Mutational analysis of an antibody Fv designed against a DUF4468 domain-containing protein

The target is a DUF4468 domain-containing protein from Cytophagaceae, modelled with this sequence: MKFITCILLMMSLATVEGLAQSHPTVSVVRMQTLLQQTSDTAKVYVPEKQYAVQINQWIIPLDETTLMDWKKQDGAYAVQFFLQKGTAITMEQDPGFRRAYGEVKLASKQACQEFIRLFDRLRVERKRS

The starting Fv, with VH and VL each numbered sequentially, is: VH: EVQLVQSGAEVKKPGASVKVSCKASGYAFNFYAMHWVRQAPGQGLEWIGYISPKYGEITYRRKFQGRVTMTADTSTSTVYMELSSLRSEDTAVYYCARDLYQILPTGLEYWGQGTLVTVSS VL: DVQVTQSPSSLSASVGDRVTITCRSSQSLESSFGYQELSWYLHKPGKAPQLLIYEASQRISGVPDRFSGSGSGTDFTLTISSLQPEDFATYYCQQDYSTPWTFGQGTKVEIK

All structures and effects on binding described here are computed, so they are presumably plausible estimates but are not measurements.

(1) The variant combining VH Ala28Phe/Tyr101Ile with VL Gln58Phe comes out behind the starting design in the prediction. Originally, VH Tyr101 in CDR-H3 lies against Arg117, Asp120, Arg121 and Val124 on a target helix. VL Gln58 in CDR-L2 also meets target Arg121, while VH Ala28 in CDR-H1 only grazes target Glu64 and Leu67. The variant cannot be placed reliably on the target, and the effects of its three mutations cannot be separated. The starting design remains the incumbent.

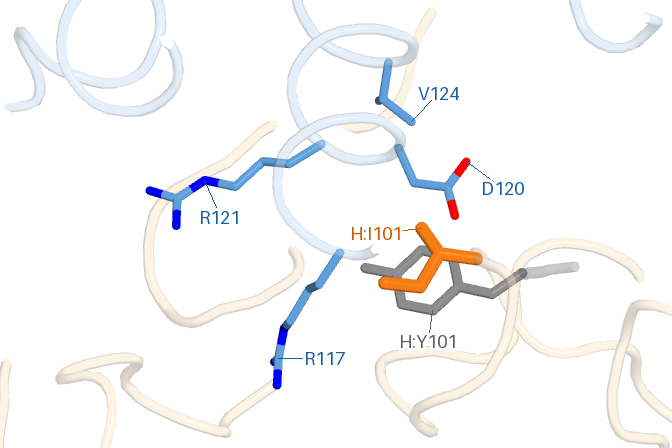
VH Tyr101Ile is shown with the old side chain in gray, the new one in orange, and target Arg117, Asp120, Arg121 and Val124 in blue. The close-ups each come from a single predicted structure, whose polar contacts are dashed; a bond that most other predictions lack is treated as absent in the text.

(2) VH Tyr101Ile alone is expected to be a weaker binder than the incumbent. Again no dependable binding geometry emerges, so this mutation is enough to unsettle the modelled complex. A short, branched side chain probably cannot cover the stretch of target helix from Arg117 to Val124 as the flat tyrosine ring does.

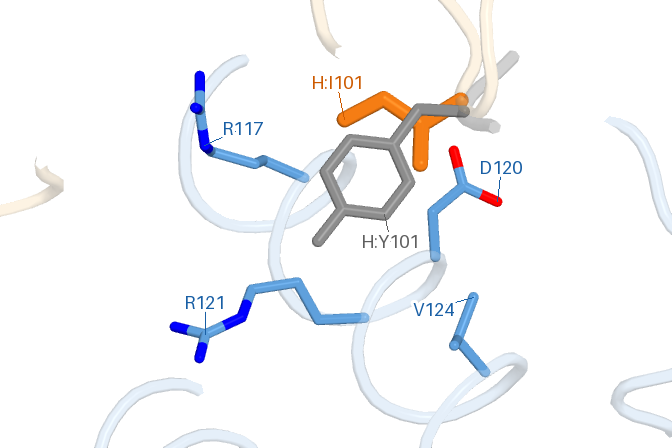
VH Tyr101Ile is shown beside target Arg117, Asp120, Arg121 and Val124.

(3) VH Thr106Asp, in CDR-H3, is inferior by the score and is not kept. The threonine makes only marginal contact with target Arg117. An aspartate might seem a natural partner for that arginine, but the variant's position on the target is too uncertain to show any pairing, and the contacts do not explain the loss.

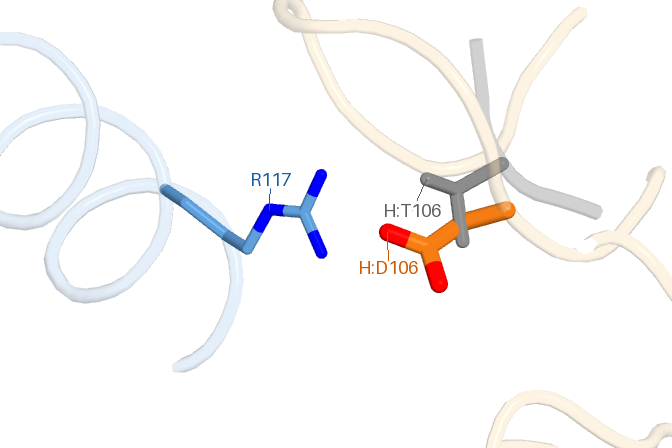
VH Thr106Asp is shown with target Arg117.

(4) With VH Tyr32Leu, in CDR-H1, the design falls behind in the prediction, and the incumbent stands. The tyrosine rests against Glu64 in a target loop, whereas the leucine variant yields no trustworthy complex. Leucine keeps hydrophobic character but lacks the ring and its hydroxyl, which suggests that hydrophobicity alone is insufficient here.

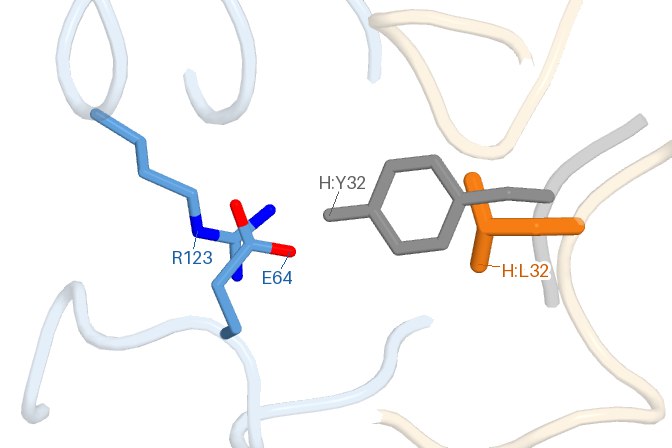
VH Tyr32Leu is shown with target Glu64 and Arg123.

(5) VL Phe33Gln, in CDR-L1, is about level with the incumbent by the score. The phenylalanine leans on the helical target residues Gln110 and Glu114. Glutamine preserves the Glu114 contact and hydrogen-bonds to the Gln110 backbone. Elsewhere, a close approach of like charges between VH Glu109 and target Glu64 disappears, as does the contact of VL Ser61 with target Arg128. The position appears to accept either an aromatic or a neutral polar side chain, and the incumbent is unchanged.

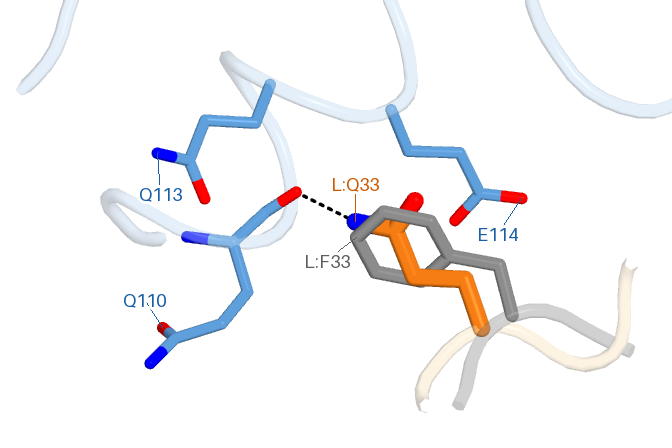
VL Phe33Gln is shown with target Gln110, Gln113 and Glu114.

(6) VH Tyr32Trp is expected to be a much stronger binder and becomes the incumbent. Tryptophan retains the contact with target Glu64 and also reaches Leu67 on the adjoining strand. Farther away, VH Gln102 gains a hydrogen bond to target Asp120, VL Ser61 trades its contact with target Arg128 for a hydrogen bond to the Ser129 backbone, and VL Gln58 loosens from target Arg121. Taken with the leucine result, this suggests that VH position 32 favors a broad aromatic surface able to span the loop and the strand.

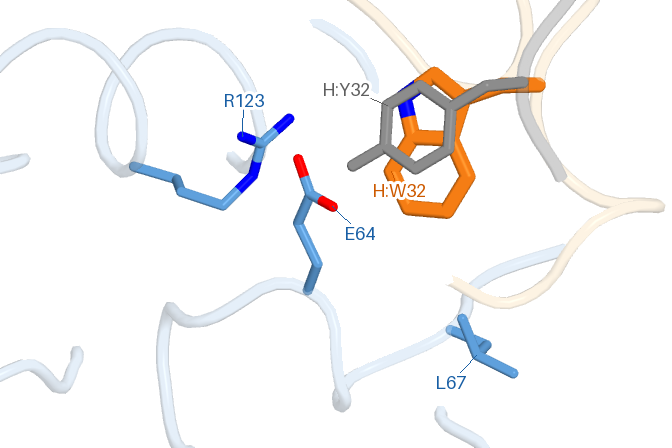
VH Tyr32Trp is shown with target Glu64, Leu67 and Arg123.

(7) VH Ala28Ser/Ile103Leu together with VL Phe33Gln/Gln58Leu comes out ahead in the prediction, and all four mutations are carried forward. VH Ser28 sits against target Leu67, as the alanine does in the preceding incumbent. In CDR-H3, VH residue 103 shifts its contact from target Ile116 on the helix to Asp69 on the strand. VL residue 33 stays on target Glu114 but gives up a backbone hydrogen bond to target Arg30, and VL Leu58 only brushes target Arg121 and Glu125. These changes do not clearly explain the gain, and no single mutation can be credited.

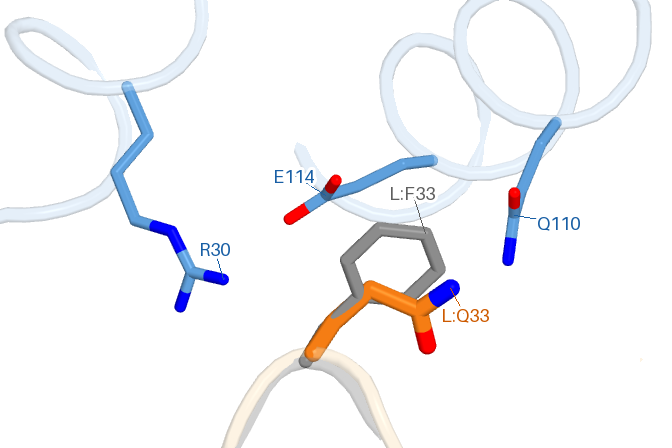
VL Phe33Gln is shown with target Arg30, Gln110 and Glu114.

(8) The variant carrying VH Tyr55Arg/Tyr110His and VL Glu55Ile/Ser61Trp is far inferior by the score and is discarded. In CDR-H2, VH Arg55 replaces a hydrogen bond to target Asp69 with a salt bridge, while VH residue 110 is peripheral before and after. In CDR-L2, VL Trp61 adds contact with target Arg128 but loses the hydrogen bond to the Ser129 backbone. VL Ile55 still touches target Arg121 but cannot form the glutamate's salt bridges to Arg117 and Arg121. Hydrogen bonds from VH Gln102 to target Asp120 and from VL Tyr35 to target Glu114 also disappear. Removing an acid shared by two arginines is a plausible cause, although it is not tested alone.

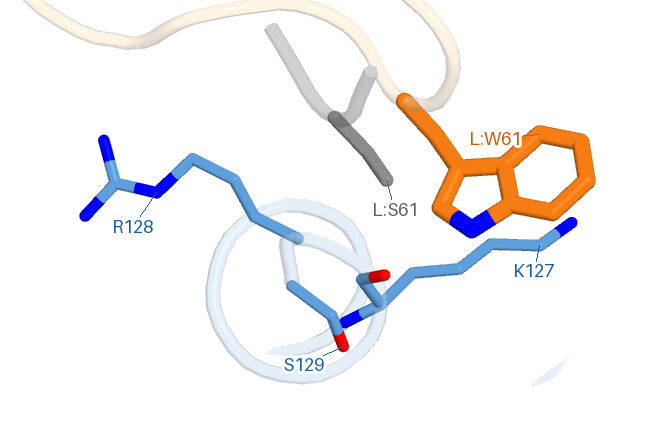
VL Ser61Trp is shown with target Lys127, Arg128 and Ser129.

(9) Combining VH Leu104Asp with VL Ile60Met/Tyr97Leu gives a design that is superior by the score and becomes the incumbent. VH Asp104 in CDR-H3 lies against target Arg117, as the leucine does, and adds a salt bridge to it. VL Met60 in CDR-L2 settles onto target Val124, which the isoleucine scarcely reaches. VL residue 97 has no persistent target contact in either form. Both the charge pairing and the fuller hydrophobic contact could contribute, but their shares are unresolved.

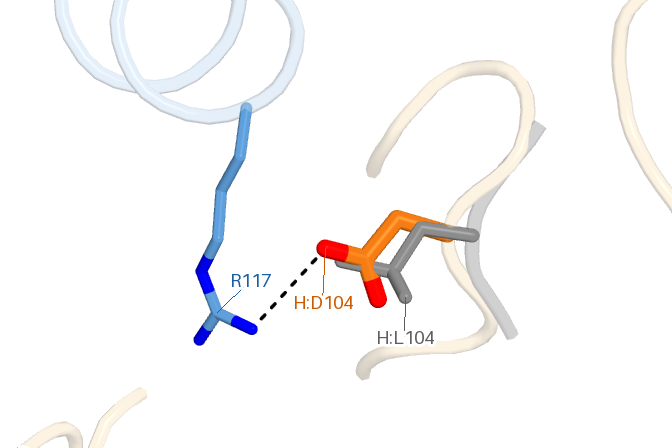
VH Leu104Asp is shown with target Arg117.

(10) VH Tyr101Ser is expected to be a much weaker binder than the incumbent. The tyrosine covers target Arg117, Asp120 and Arg121, and with serine the Fv has no well-defined placement. Serine keeps a hydroxyl and isoleucine keeps some hydrophobic bulk, yet neither substitutes for tyrosine, so the size and flat shape of its side chain probably matter.

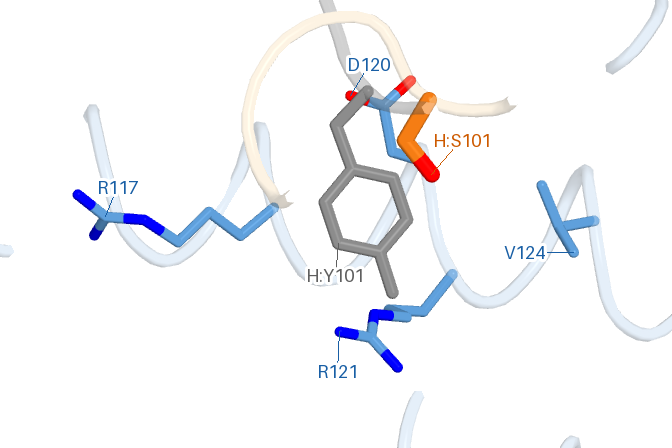
VH Tyr101Ser is shown with target Arg117, Asp120, Arg121 and Val124.

(11) VH Phe31Leu, in CDR-H1, comes out far behind in the prediction and is not adopted. Leucine keeps the phenylalanine's contact with target Leu67 and adds Thr65, but its neighbors rearrange. VH Ser28 and Trp32 both leave target Leu67, and VH Lys54 no longer lies against target Asp69. VH Gln102 moves onto target Leu67, VH Trp32 meets target Arg123, and VH Arg98 comes near the similarly charged target Lys127. The phenyl ring may therefore help seat the whole loop on the strand.

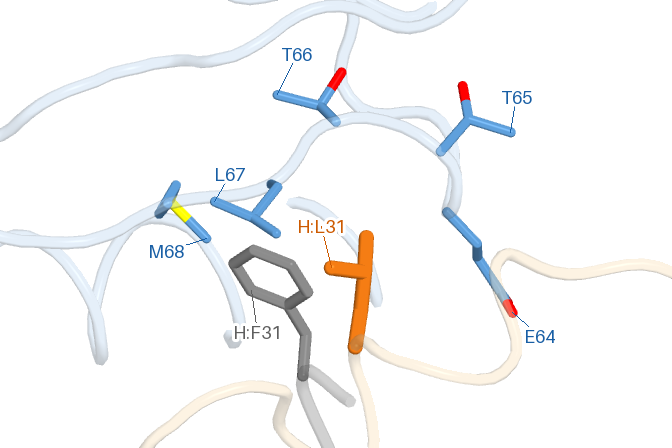
VH Phe31Leu is shown with target Glu64, Thr65, Thr66, Leu67 and Met68.

(12) VH Tyr55Asn, in CDR-H2, comes out roughly even in the prediction, and the incumbent keeps its tyrosine. The hydrogen bond to target Asp69 is lost, and asparagine finds no lasting contact of its own. The packing of VH Lys54 against the same aspartate also goes. These interactions appear to contribute little to predicted binding.

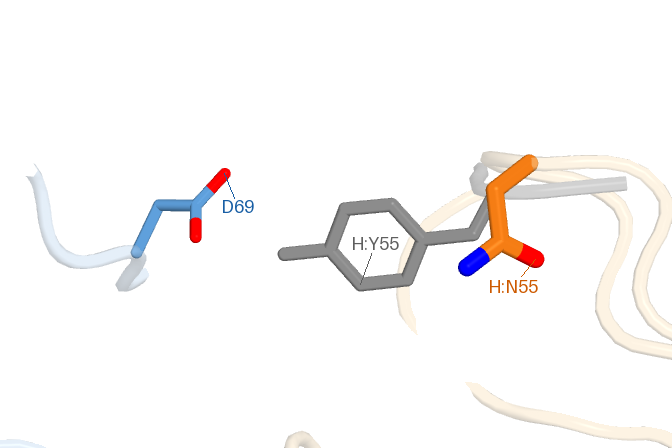
VH Tyr55Asn is shown with target Asp69.

(13) VH Lys54Arg/Arg98Thr/Tyr101Phe with VL Ser57Ile is greatly inferior by the score, and none of the mutations is retained. In the incumbent, VH Lys54 and Arg98 form salt bridges with target Asp69 and Glu64, respectively, VH Tyr101 lies on the helix, and VL Ser57 makes no consistent contact. The variant's complex is too uncertain for new contacts to be assigned. Losing the charge of VH Arg98 or the hydroxyl of VH Tyr101 could be responsible, so whether phenylalanine alone would be tolerated remains open.

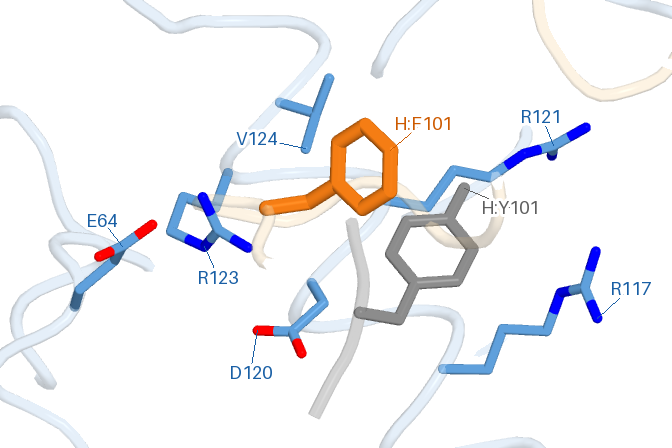
VH Tyr101Phe is shown with the variant superimposed on the earlier design's pose, beside target Glu64, Arg117, Asp120, Arg121, Arg123 and Val124.

(14) VH Trp32Lys is expected to make the Fv a far weaker binder, so the incumbent stands. Lysine forms a salt bridge with target Glu64 but gives up the tryptophan's contact with Leu67 and brings a positive charge close to target Arg123. VH Lys54 and Tyr55 lose contacts with target Asp69, and VH Gln102 loses its hydrogen bond to the backbone of target Thr66. New contacts of VH Val2 with target Glu64, and of VH Leu103 with target Gln113 and Ile116, do not compensate. Aromatic coverage seems to be worth more here than an ion pair.

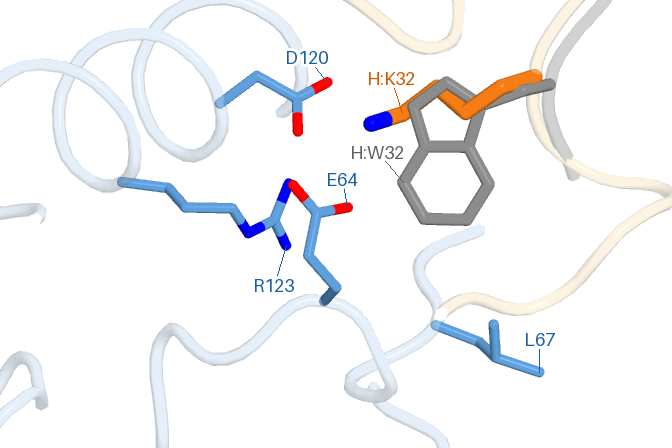
VH Trp32Lys is shown with target Glu64, Leu67, Asp120 and Arg123.

(15) With VH Phe31Val and VL Glu37Tyr/Tyr54Asn, the design comes out far behind in the prediction and is set aside. The mutations remove the VH Phe31 ring from target Leu67, the CDR-L1 salt bridge from VL Glu37 to target Arg117, and the framework ring of VL Tyr54 from target Val124. No credible arrangement of the complex results, and any of the three losses could contribute.

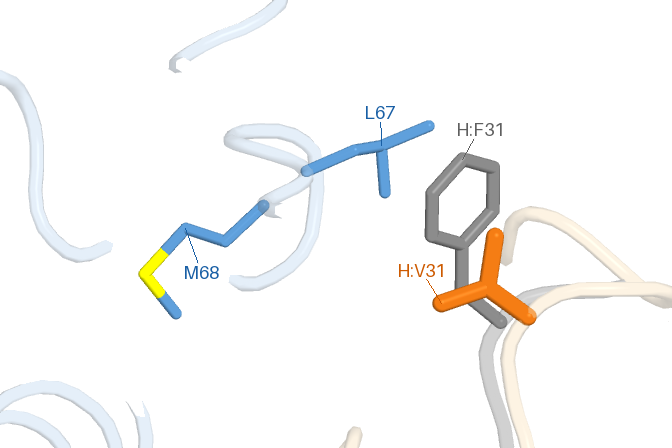
VH Phe31Val is shown with target Leu67 and Met68.

The best design overall is variant 9, which is expected to be a much stronger binder than the starting Fv and has a confidently predicted interface. It carries VH Ala28Ser/Tyr32Trp/Ile103Leu/Leu104Asp and VL Phe33Gln/Gln58Leu/Ile60Met/Tyr97Leu, giving the sequence: VH: EVQLVQSGAEVKKPGASVKVSCKASGYSFNFWAMHWVRQAPGQGLEWIGYISPKYGEITYRRKFQGRVTMTADTSTSTVYMELSSLRSEDTAVYYCARDLYQLDPTGLEYWGQGTLVTVSS VL: DVQVTQSPSSLSASVGDRVTITCRSSQSLESSQGYQELSWYLHKPGKAPQLLIYEASLRMSGVPDRFSGSGSGTDFTLTISSLQPEDFATYYCQQDLSTPWTFGQGTKVEIK

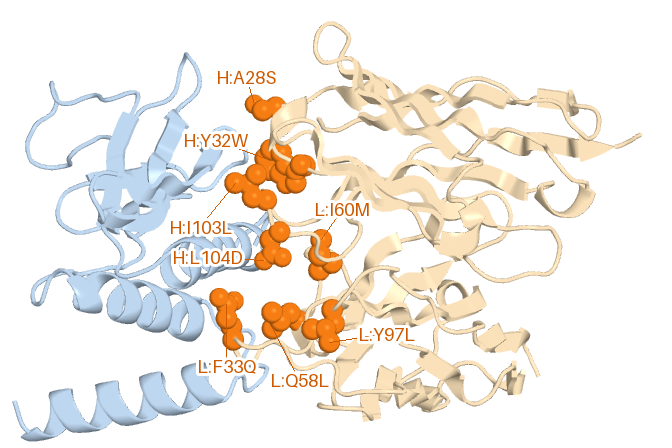
The final complex is shown with the target in pale blue, the binder in pale orange, and the side chains that differ from the start as orange spheres.

Against this target, the predictions favor large aromatic side chains at three positions, each supported by single mutations: phenylalanine at VH 31 on target Leu67, tryptophan at VH 32 across target Glu64 and Leu67, and tyrosine at VH 101 along the helix. With less direct evidence, they favor acids at VH 104, VL 37 and VL 55 around target Arg117 and Arg121, arginine at VH 98 opposite target Glu64, and hydrophobic cover for target Val124 from VH Leu100, VL Tyr54 and VL Met60. In the final model, VH Gln102 also links the target's strand backbone and Asp120 through hydrogen bonds. VL 33 and VH 55 are more permissive and tolerate neutral polar replacements.

The predictions disfavor replacing the three aromatic anchors with smaller or nonaromatic residues, and probably also removing the acids that face the target's arginines. They give little support to adding a charge merely because an opposite one lies nearby, since both aspartate at VH 106 and lysine at VH 32 weaken predicted binding.